The target was a DUF1488 domain-containing protein from Burkholderiaceae, possibly a single domain of it, with this sequence: MTPNSLRLTAPVVTDSDSIRFSAYAPGWGYTAYALSAETLRQRLGAADASPQQLLLAFELGKQRLMRAIEQRITNASHGERVTLTPDDLR

Its site combined strands bearing tyrosines with neighbouring loops. The starting design was a helical minibinder of 88 residues: DKFKKLLKALKQAMKNKGIPPEIADRIYVLADMLVNGMGFNEKKAKSFFKELKEEVSEKIKKKIKKILKSFPGLLKKLAKIADEVFDQ

This is the structural model for those sequences.
Amino acid sequence: MTPNSLRLTAPVVTDSDSIRFSAYAPGWGYTAYALSAETLRQRLGAADASPQQLLLAFELGKQRLMRAIEQRITNASHGERVTLTPDDLR
Amino acid sequence: DKFKKLLKALKQAMKNKGIPPEIADRIYVLADMLVNGMGFNEKKAKSFFKELKEEVSEKIKKKIKKILKSFPGLLKKLAKIADEVFDQ
């Protein structure tokens, strides 16, 4: 069943200049995601890898992220964190 | 049916004990995955509780563990995992 109210958790900036968050909805499940600083710069408008820029890009790109996650057929793999690539956000 | 009533009772218990609604919704989804066999595994549950560990107070952690332990069957599996992760 395709969720119509997918939710994203608040993002956390990691030591390796990436963002971690999760997506969840009843019937869909709960899946962890990551975005590299390079992907955030390349696709979501981050000006640099500073935490403020990464978090701003995440917030402004949230709808694109939700759409990309909803359109992935093989979204979750074995409970591990899924790294979204620039191609996922084309 | 049977699992739907269990999940509803879990959500109500979290509300009654003052678990923040967003946190309760996330626990509900994890429990739903477990009881309905929708891609649940122990690694996913550990990752989930590691996220929560950093987001919630010690008081809320204790409430979550107590609530999950009070439920029968498969939800006790979540209680065990939460207990293990929160105590690290």

Binder helix 2 lay across target Tyr24 to Tyr30, while the following loop and helix 3 reached target Ser22, Tyr30 and the His78–Glu80 loop. All structures and outcomes here were computed, and none rests on a binding measurement.

## Variant 1

The predicted effect of the binder substitution Tyr28→Ile was strongly negative against the starting design, the initial reference. Tyr28 in helix 2 had only grazed target Pro26, yet the variant could not be placed reliably. That light contact did not explain the loss.

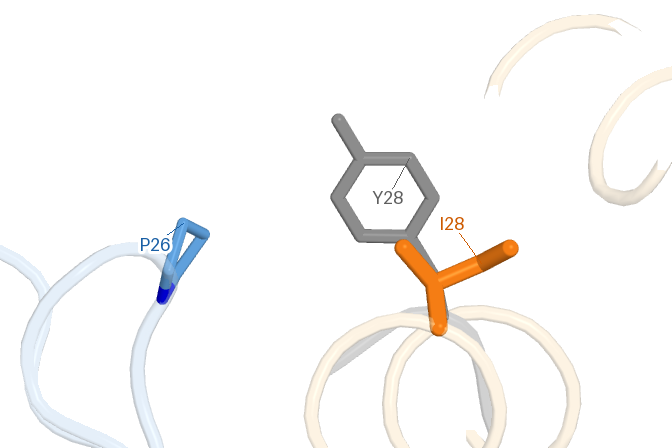
Tyr28→Ile beside target Pro26, with the old side chain gray, the new one orange and target residues blue. Only one of the repeated predictions is pictured each time, with dashes for its possible hydrogen bonds; the description keeps to bonds found in a majority of the models.

## Variant 2

Glu51→Gln scored far below the reference. From helix 3, Glu51 had hydrogen-bonded to target Ser22 and Tyr30; with glutamine, no dependable complex emerged. The side chains are similar in size, suggesting that these hydroxyls favored a charged acceptor.

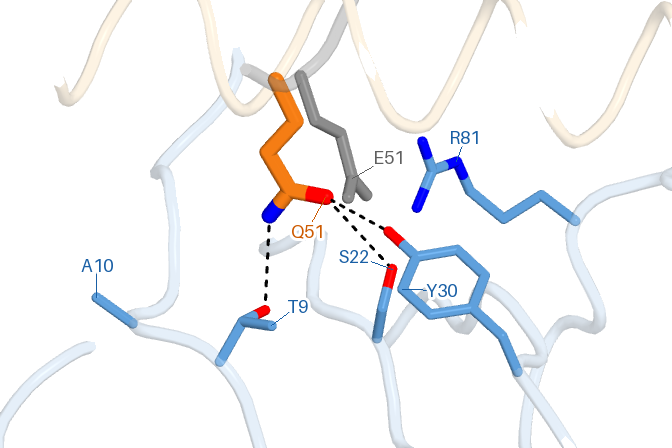
Glu51→Gln near target Ser22 and Tyr30.

## Variant 3

With Phe48→Ala, predicted binding was improved, and this became the reference. Alanine in helix 3 still touched target Tyr30, which binder Leu30 now also reached, and binder Asn41 gained a hydrogen bond to the backbone of target Ser77. Removing the bulky ring may have let the helices settle around the tyrosine.

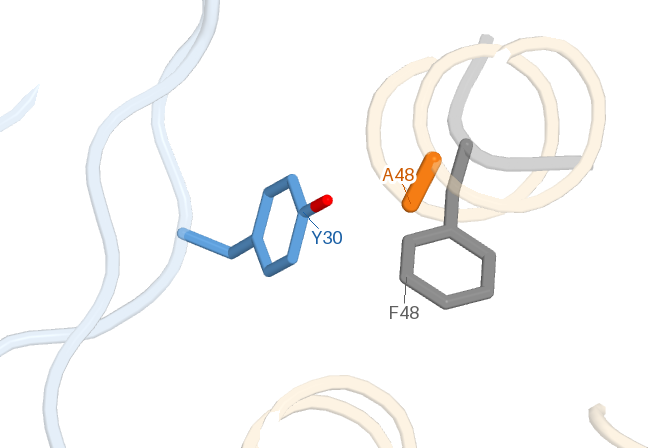
Phe48→Ala beside target Tyr30.

## Variant 4

Lys44→Arg lowered predicted affinity. The helix 3 lysine had hydrogen-bonded to target Thr31 and the backbone of Tyr30 and Ala76. Arginine kept only the Ala76 bond and the packing against target Gly79, so its broader tip may have fitted less well despite the shared charge.

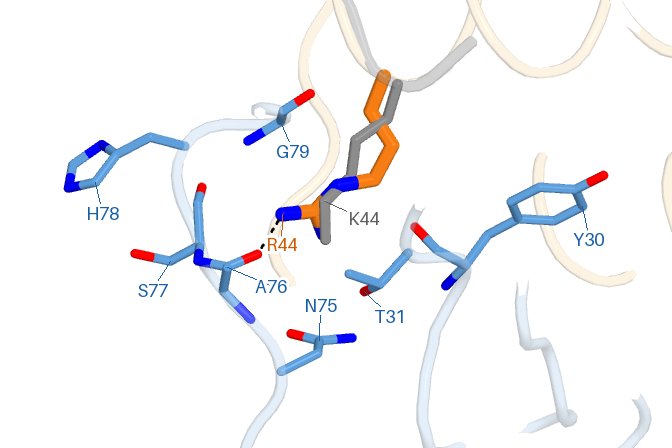
Lys44→Arg near target Tyr30, Thr31, Ala76 and Gly79.

## Variant 5

Val29→Ile/Leu30→Met/Lys44→Arg/Glu51→Asp greatly underperformed in silico, leaving its placement uncertain. All four original residues had contacted target Tyr30. Although each substitution was conservative, a shorter acid might miss the target hydroxyls, and reshaped hydrophobic groups might crowd the ring.

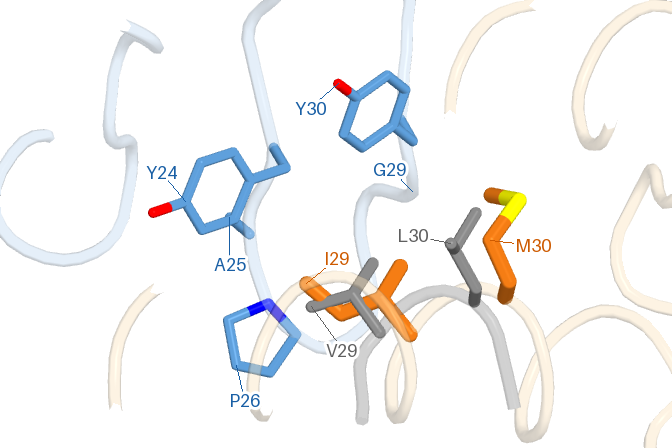
Val29→Ile/Leu30→Met near target Tyr24, Pro26 and Tyr30.

## Variant 6

Predicted binding was sharply reduced by Arg26→Ile/Lys44→Leu, and no reliable arrangement was found. Arg26 in helix 2 had rested against target Thr9, Tyr24 and Tyr30, hydrogen-bonding to the last. Neither new side chain could replace the polar bonds of the old ones.

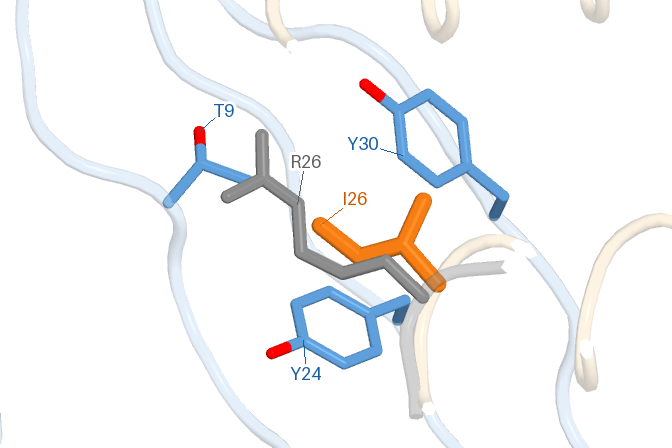
Arg26→Ile near target Thr9, Tyr24 and Tyr30.

## Variant 7

Lys44→Val left predicted binding essentially unchanged and was not retained. Valine packed against target Tyr30 and Gly79 without lysine's hydrogen bonds, and binder Asn41 lost its bond to target Ser77. Those bonds were apparently dispensable, or were offset by the new packing.

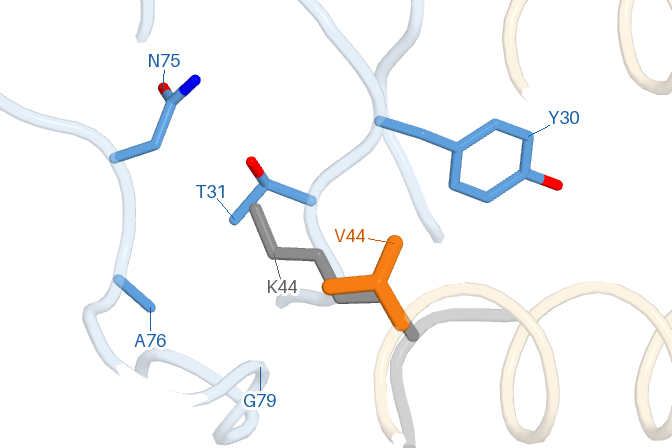
Lys44→Val near target Tyr30, Thr31 and Gly79.

## Variant 8

Arg26→Met/Lys44→Leu scored far below the reference and gave no trustworthy complex. Methionine is long and flexible but lacks the polar tip that arginine offered target Tyr30. The tolerance of valine at binder position 44 pointed toward losing Arg26 as the cause, although leucine was never tested alone.

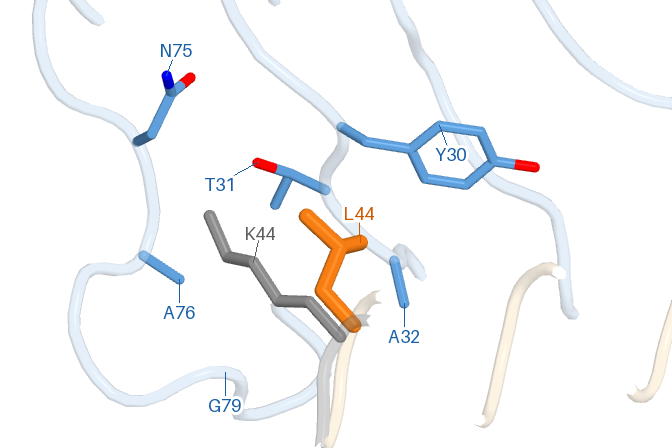
Lys44→Leu, overlaid on the reference pose, near target Tyr30, Thr31 and Gly79.

## Variant 9

For Arg26→Asp/Asn41→Arg/Lys44→Glu/Ala48→Ile, predicted affinity was much lower, and the binding mode was unresolved. Two basic residues that had bonded to target Tyr30 became acidic, bulk returned beside that ring, and the loop asparagine facing target Ser77 was replaced. Their effects could not be separated.

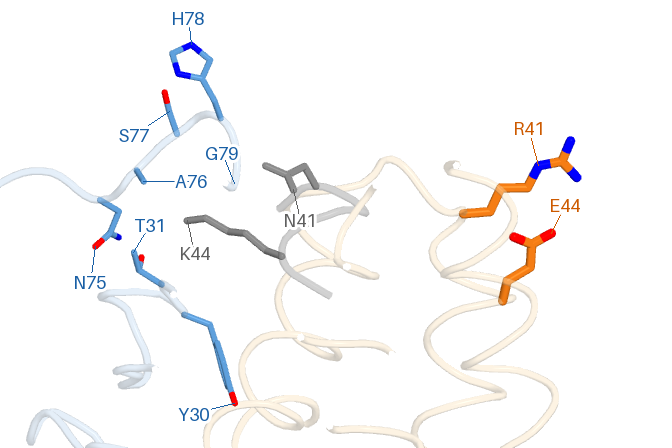
Asn41→Arg/Lys44→Glu, overlaid on the reference pose, near target Tyr30, Ser77 and Gly79.

## Variant 10

Arg26→Trp/Val29→Ile/Lys43→Gln/Ala48→Tyr had a strongly negative predicted effect, with no convincing fit. Binder Lys43 had touched target Gly79, and the other three positions surrounded target Tyr30. Bulkier side chains there plausibly overfilled the interface.

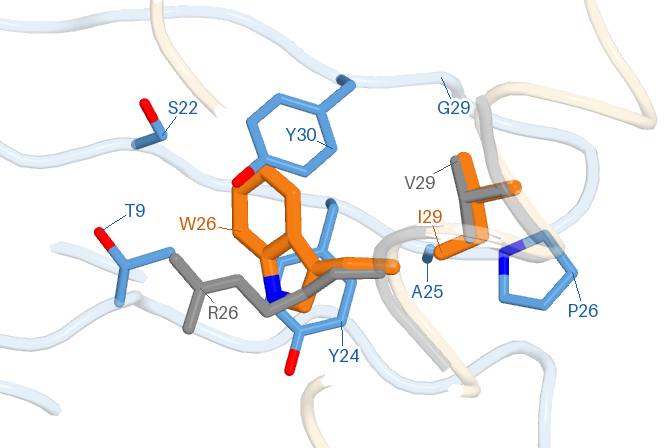
Arg26→Trp/Val29→Ile, overlaid on the reference pose, near target Thr9, Tyr24 and Tyr30.

## Variant 11

Asp32→Lys/Asn41→Gln/Lys44→Pro/Ala48→Arg underperformed severely in silico and could not be positioned with confidence. Binder Asp32 had only brushed target Pro26 and Gly27. Proline may have distorted helix 3, or arginine may have crowded target Tyr30, but neither was isolated.

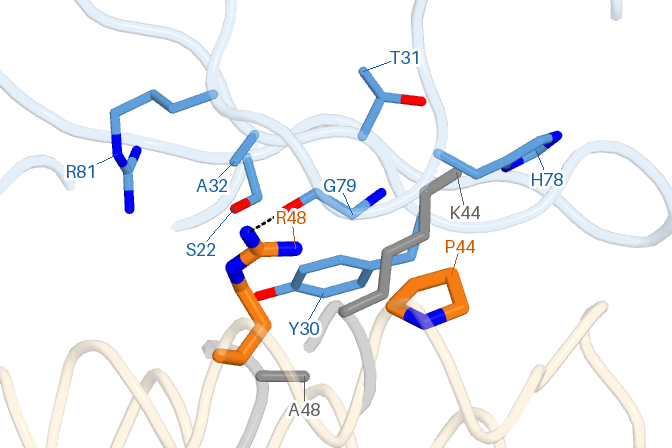
Lys44→Pro/Ala48→Arg near target Ser22, Tyr30 and Gly79.

## Variant 12

With Asp25→Leu/Asn41→Ser/Lys44→Arg/Glu51→Ile, predicted binding was greatly reduced, and the interface was undefined. Binder Asp25 had scarcely reached target Arg7 and Tyr24. Isoleucine could not reproduce the glutamate's bonds to target Ser22 and Tyr30, a likely contributor given variant 2.

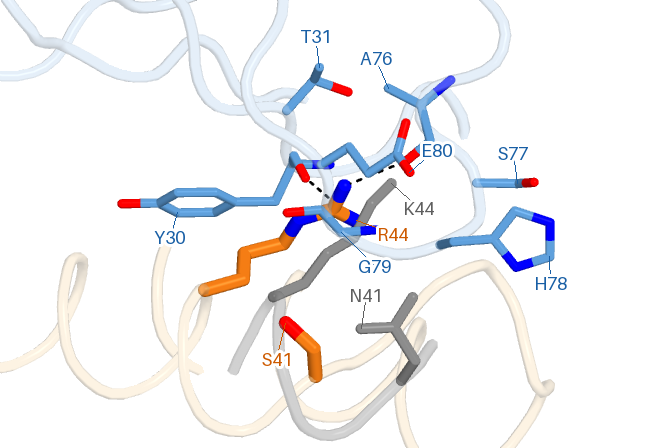
Asn41→Ser/Lys44→Arg near target Tyr30, Ser77 and Gly79.

## Variant 13

Leu30→Arg/Ala48→Thr scored far below the reference, without a credible bound structure. Both original side chains had made nonpolar contact with target Tyr30. Added charge or bulk may have been hard to accommodate beside its ring.

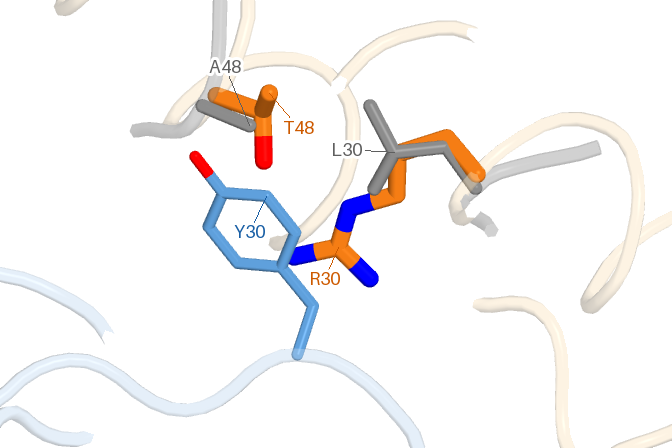
Leu30→Arg/Ala48→Thr beside target Tyr30.

## Variant 14

The predicted effect of Asp32→Glu/Asn41→Thr was positive, and both substitutions joined Ala48 in the reference. Where aspartate had made glancing contact, glutamate packed against target Pro26 and hydrogen-bonded to the Gly27 backbone. Thr41 gave up the bond to target Ser77 and merely skimmed Gly79, while binder Tyr28 lost its contact with target Pro26. Glutamate's longer reach offered a possible explanation, although it was not tested separately.

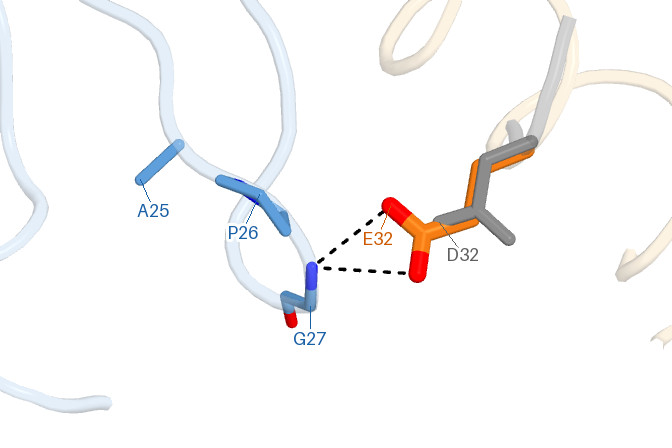
Asp32→Glu near target Ala25, Pro26 and Gly27.

## Variant 15

Lys5→Arg/Met38→Lys/Lys44→Arg/Val56→Thr gave lower predicted affinity than the new reference. Binder positions 5 and 56 made no persistent target contact before or after, while replacing the loop methionine removed packing against target Gly27. Lys44 had by now touched only target Gly79; arginine added bonds to the backbone of target Tyr30 and Ala76. Extra hydrogen bonds thus did not ensure a better prediction.

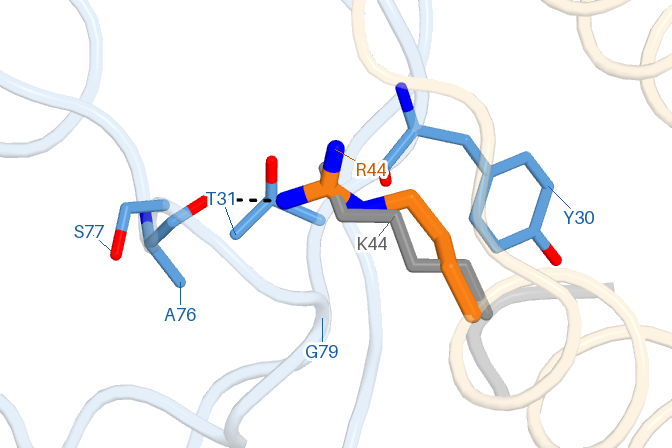
Lys44→Arg near target Tyr30, Ala76 and Gly79.

## Variant 16

Val29→Ala/Glu32→Asp underperformed in silico. Valine had covered target Tyr24, Ala25, Pro26, Gly29 and Tyr30, whereas alanine reached only Tyr24. Aspartate kept the bond to target Gly27 but lost the Pro26 packing. Both side chains were shortened, suggesting that reduced surface coverage was the cost.

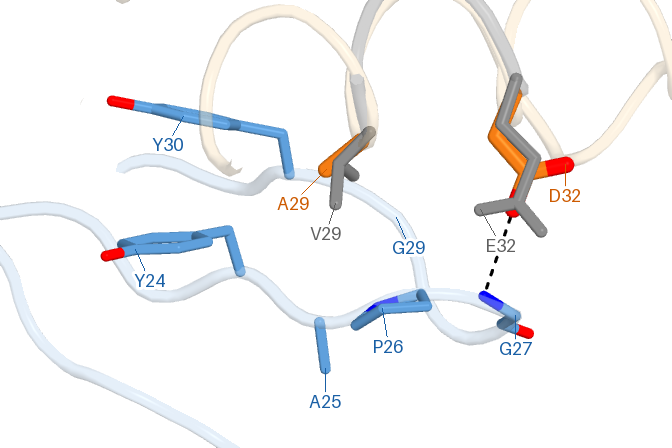
Val29→Ala/Glu32→Asp near target Tyr24, Pro26, Gly27 and Tyr30.

## Variant 17

After Asp25→Leu/Met38→Arg, predicted binding was about the same, and the reference stood. Leucine in helix 2 packed against target Arg7, Tyr24 and Pro26, where aspartate had only grazed Tyr24. However, binder position 38 lost target Gly27, and binder Lys43 lost its salt bridge to target Glu80. Gains and losses may have cancelled.

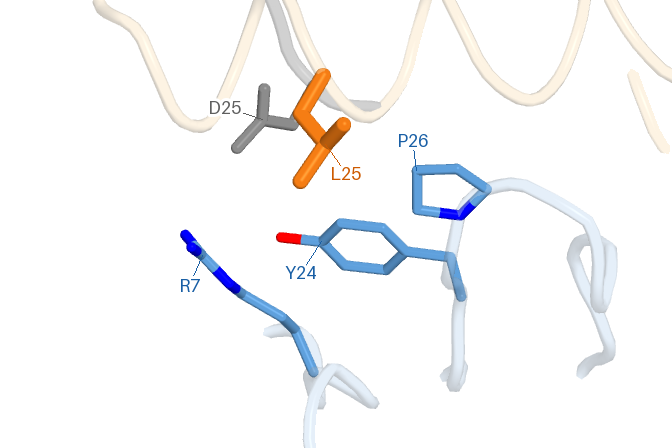
Asp25→Leu near target Arg7, Tyr24 and Pro26.

## Variant 18

Lys4→Glu/Glu22→Ser/Asp25→Leu/Lys44→His scored above the reference and replaced it. Leu25 again covered target Arg7, Tyr24 and Pro26, this time with binder Met38 retained. His44 kept lysine's contact with target Gly79, bonded to its backbone and packed against target His78.

Binder Thr41 gained a bond to the target His78 backbone, and binder Lys43 and Glu51 gained packing against target Glu80 and Thr9, respectively. Binder position 4 had no lasting target contact and position 22 remained marginal, so Leu25 and His44 were the likelier contributors, though neither was isolated.

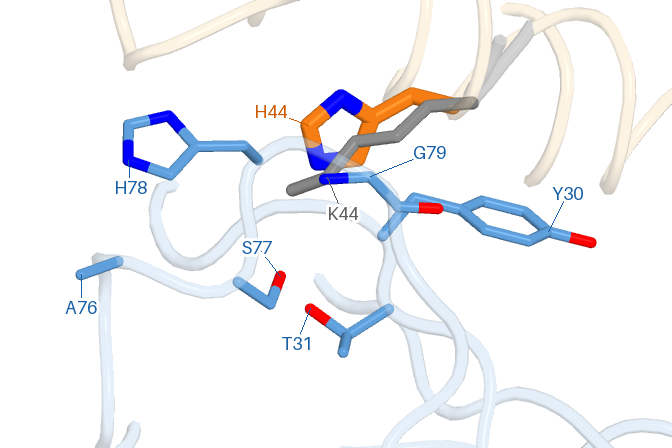
Lys44→His near target Tyr30, His78 and Gly79.

## Variant 19

Predicted affinity was far lower with Val29→Phe/Lys43→Asn, which yielded no secure placement and was not kept. Phenylalanine may have been too large for valine's space between target Tyr24 and Tyr30, and neutral asparagine could not preserve the salt bridge to target Glu80.

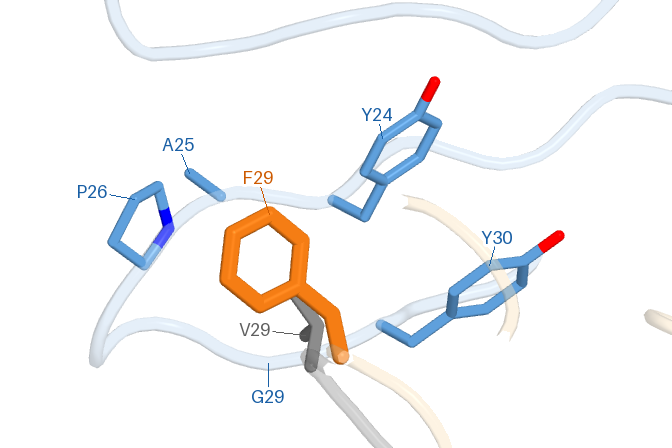
Val29→Phe near target Tyr24, Pro26 and Tyr30.

## Final design and target preferences

Variant 18 was the best overall, scoring far above the start with a confidently predicted interface. It carried Lys4→Glu/Glu22→Ser/Asp25→Leu/Asp32→Glu/Asn41→Thr/Lys44→His/Phe48→Ala.

Its sequence was: DKFEKLLKALKQAMKNKGIPPSIALRIYVLAEMLVNGMGFTEKHAKSAFKELKEEVSEKIKKKIKKILKSFPGLLKKLAKIADEVFDQ

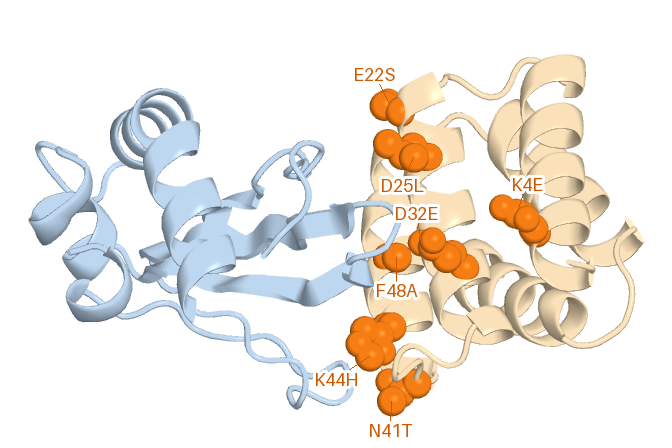
The final complex, with the target pale blue, the binder pale orange and side chains that differ from the start as orange spheres.

The predictions favored a binder that surrounded target Tyr30, with Arg26 and Glu51 supplying hydrogen bonds and Val29, Leu30, Met33 and a small Ala48 supplying nonpolar contact. Around target Pro26 and Gly27, they favored hydrophobic Leu25 and Met38 and the reach of Glu32. Binder Thr41, Lys43 and His44 met the target His78–Glu80 loop through backbone hydrogen bonds and a salt bridge. Apart from Ala48 and Glu51, these preferences rested on contacts or combined substitutions.

The predictions argued against neutralizing binder Glu51, exchanging Tyr28 for isoleucine, or placing phenylalanine at 48 or arginine at 44. Less directly, they disfavored replacing Arg26, resizing Val29, and introducing positive charge at binder position 30 or 38.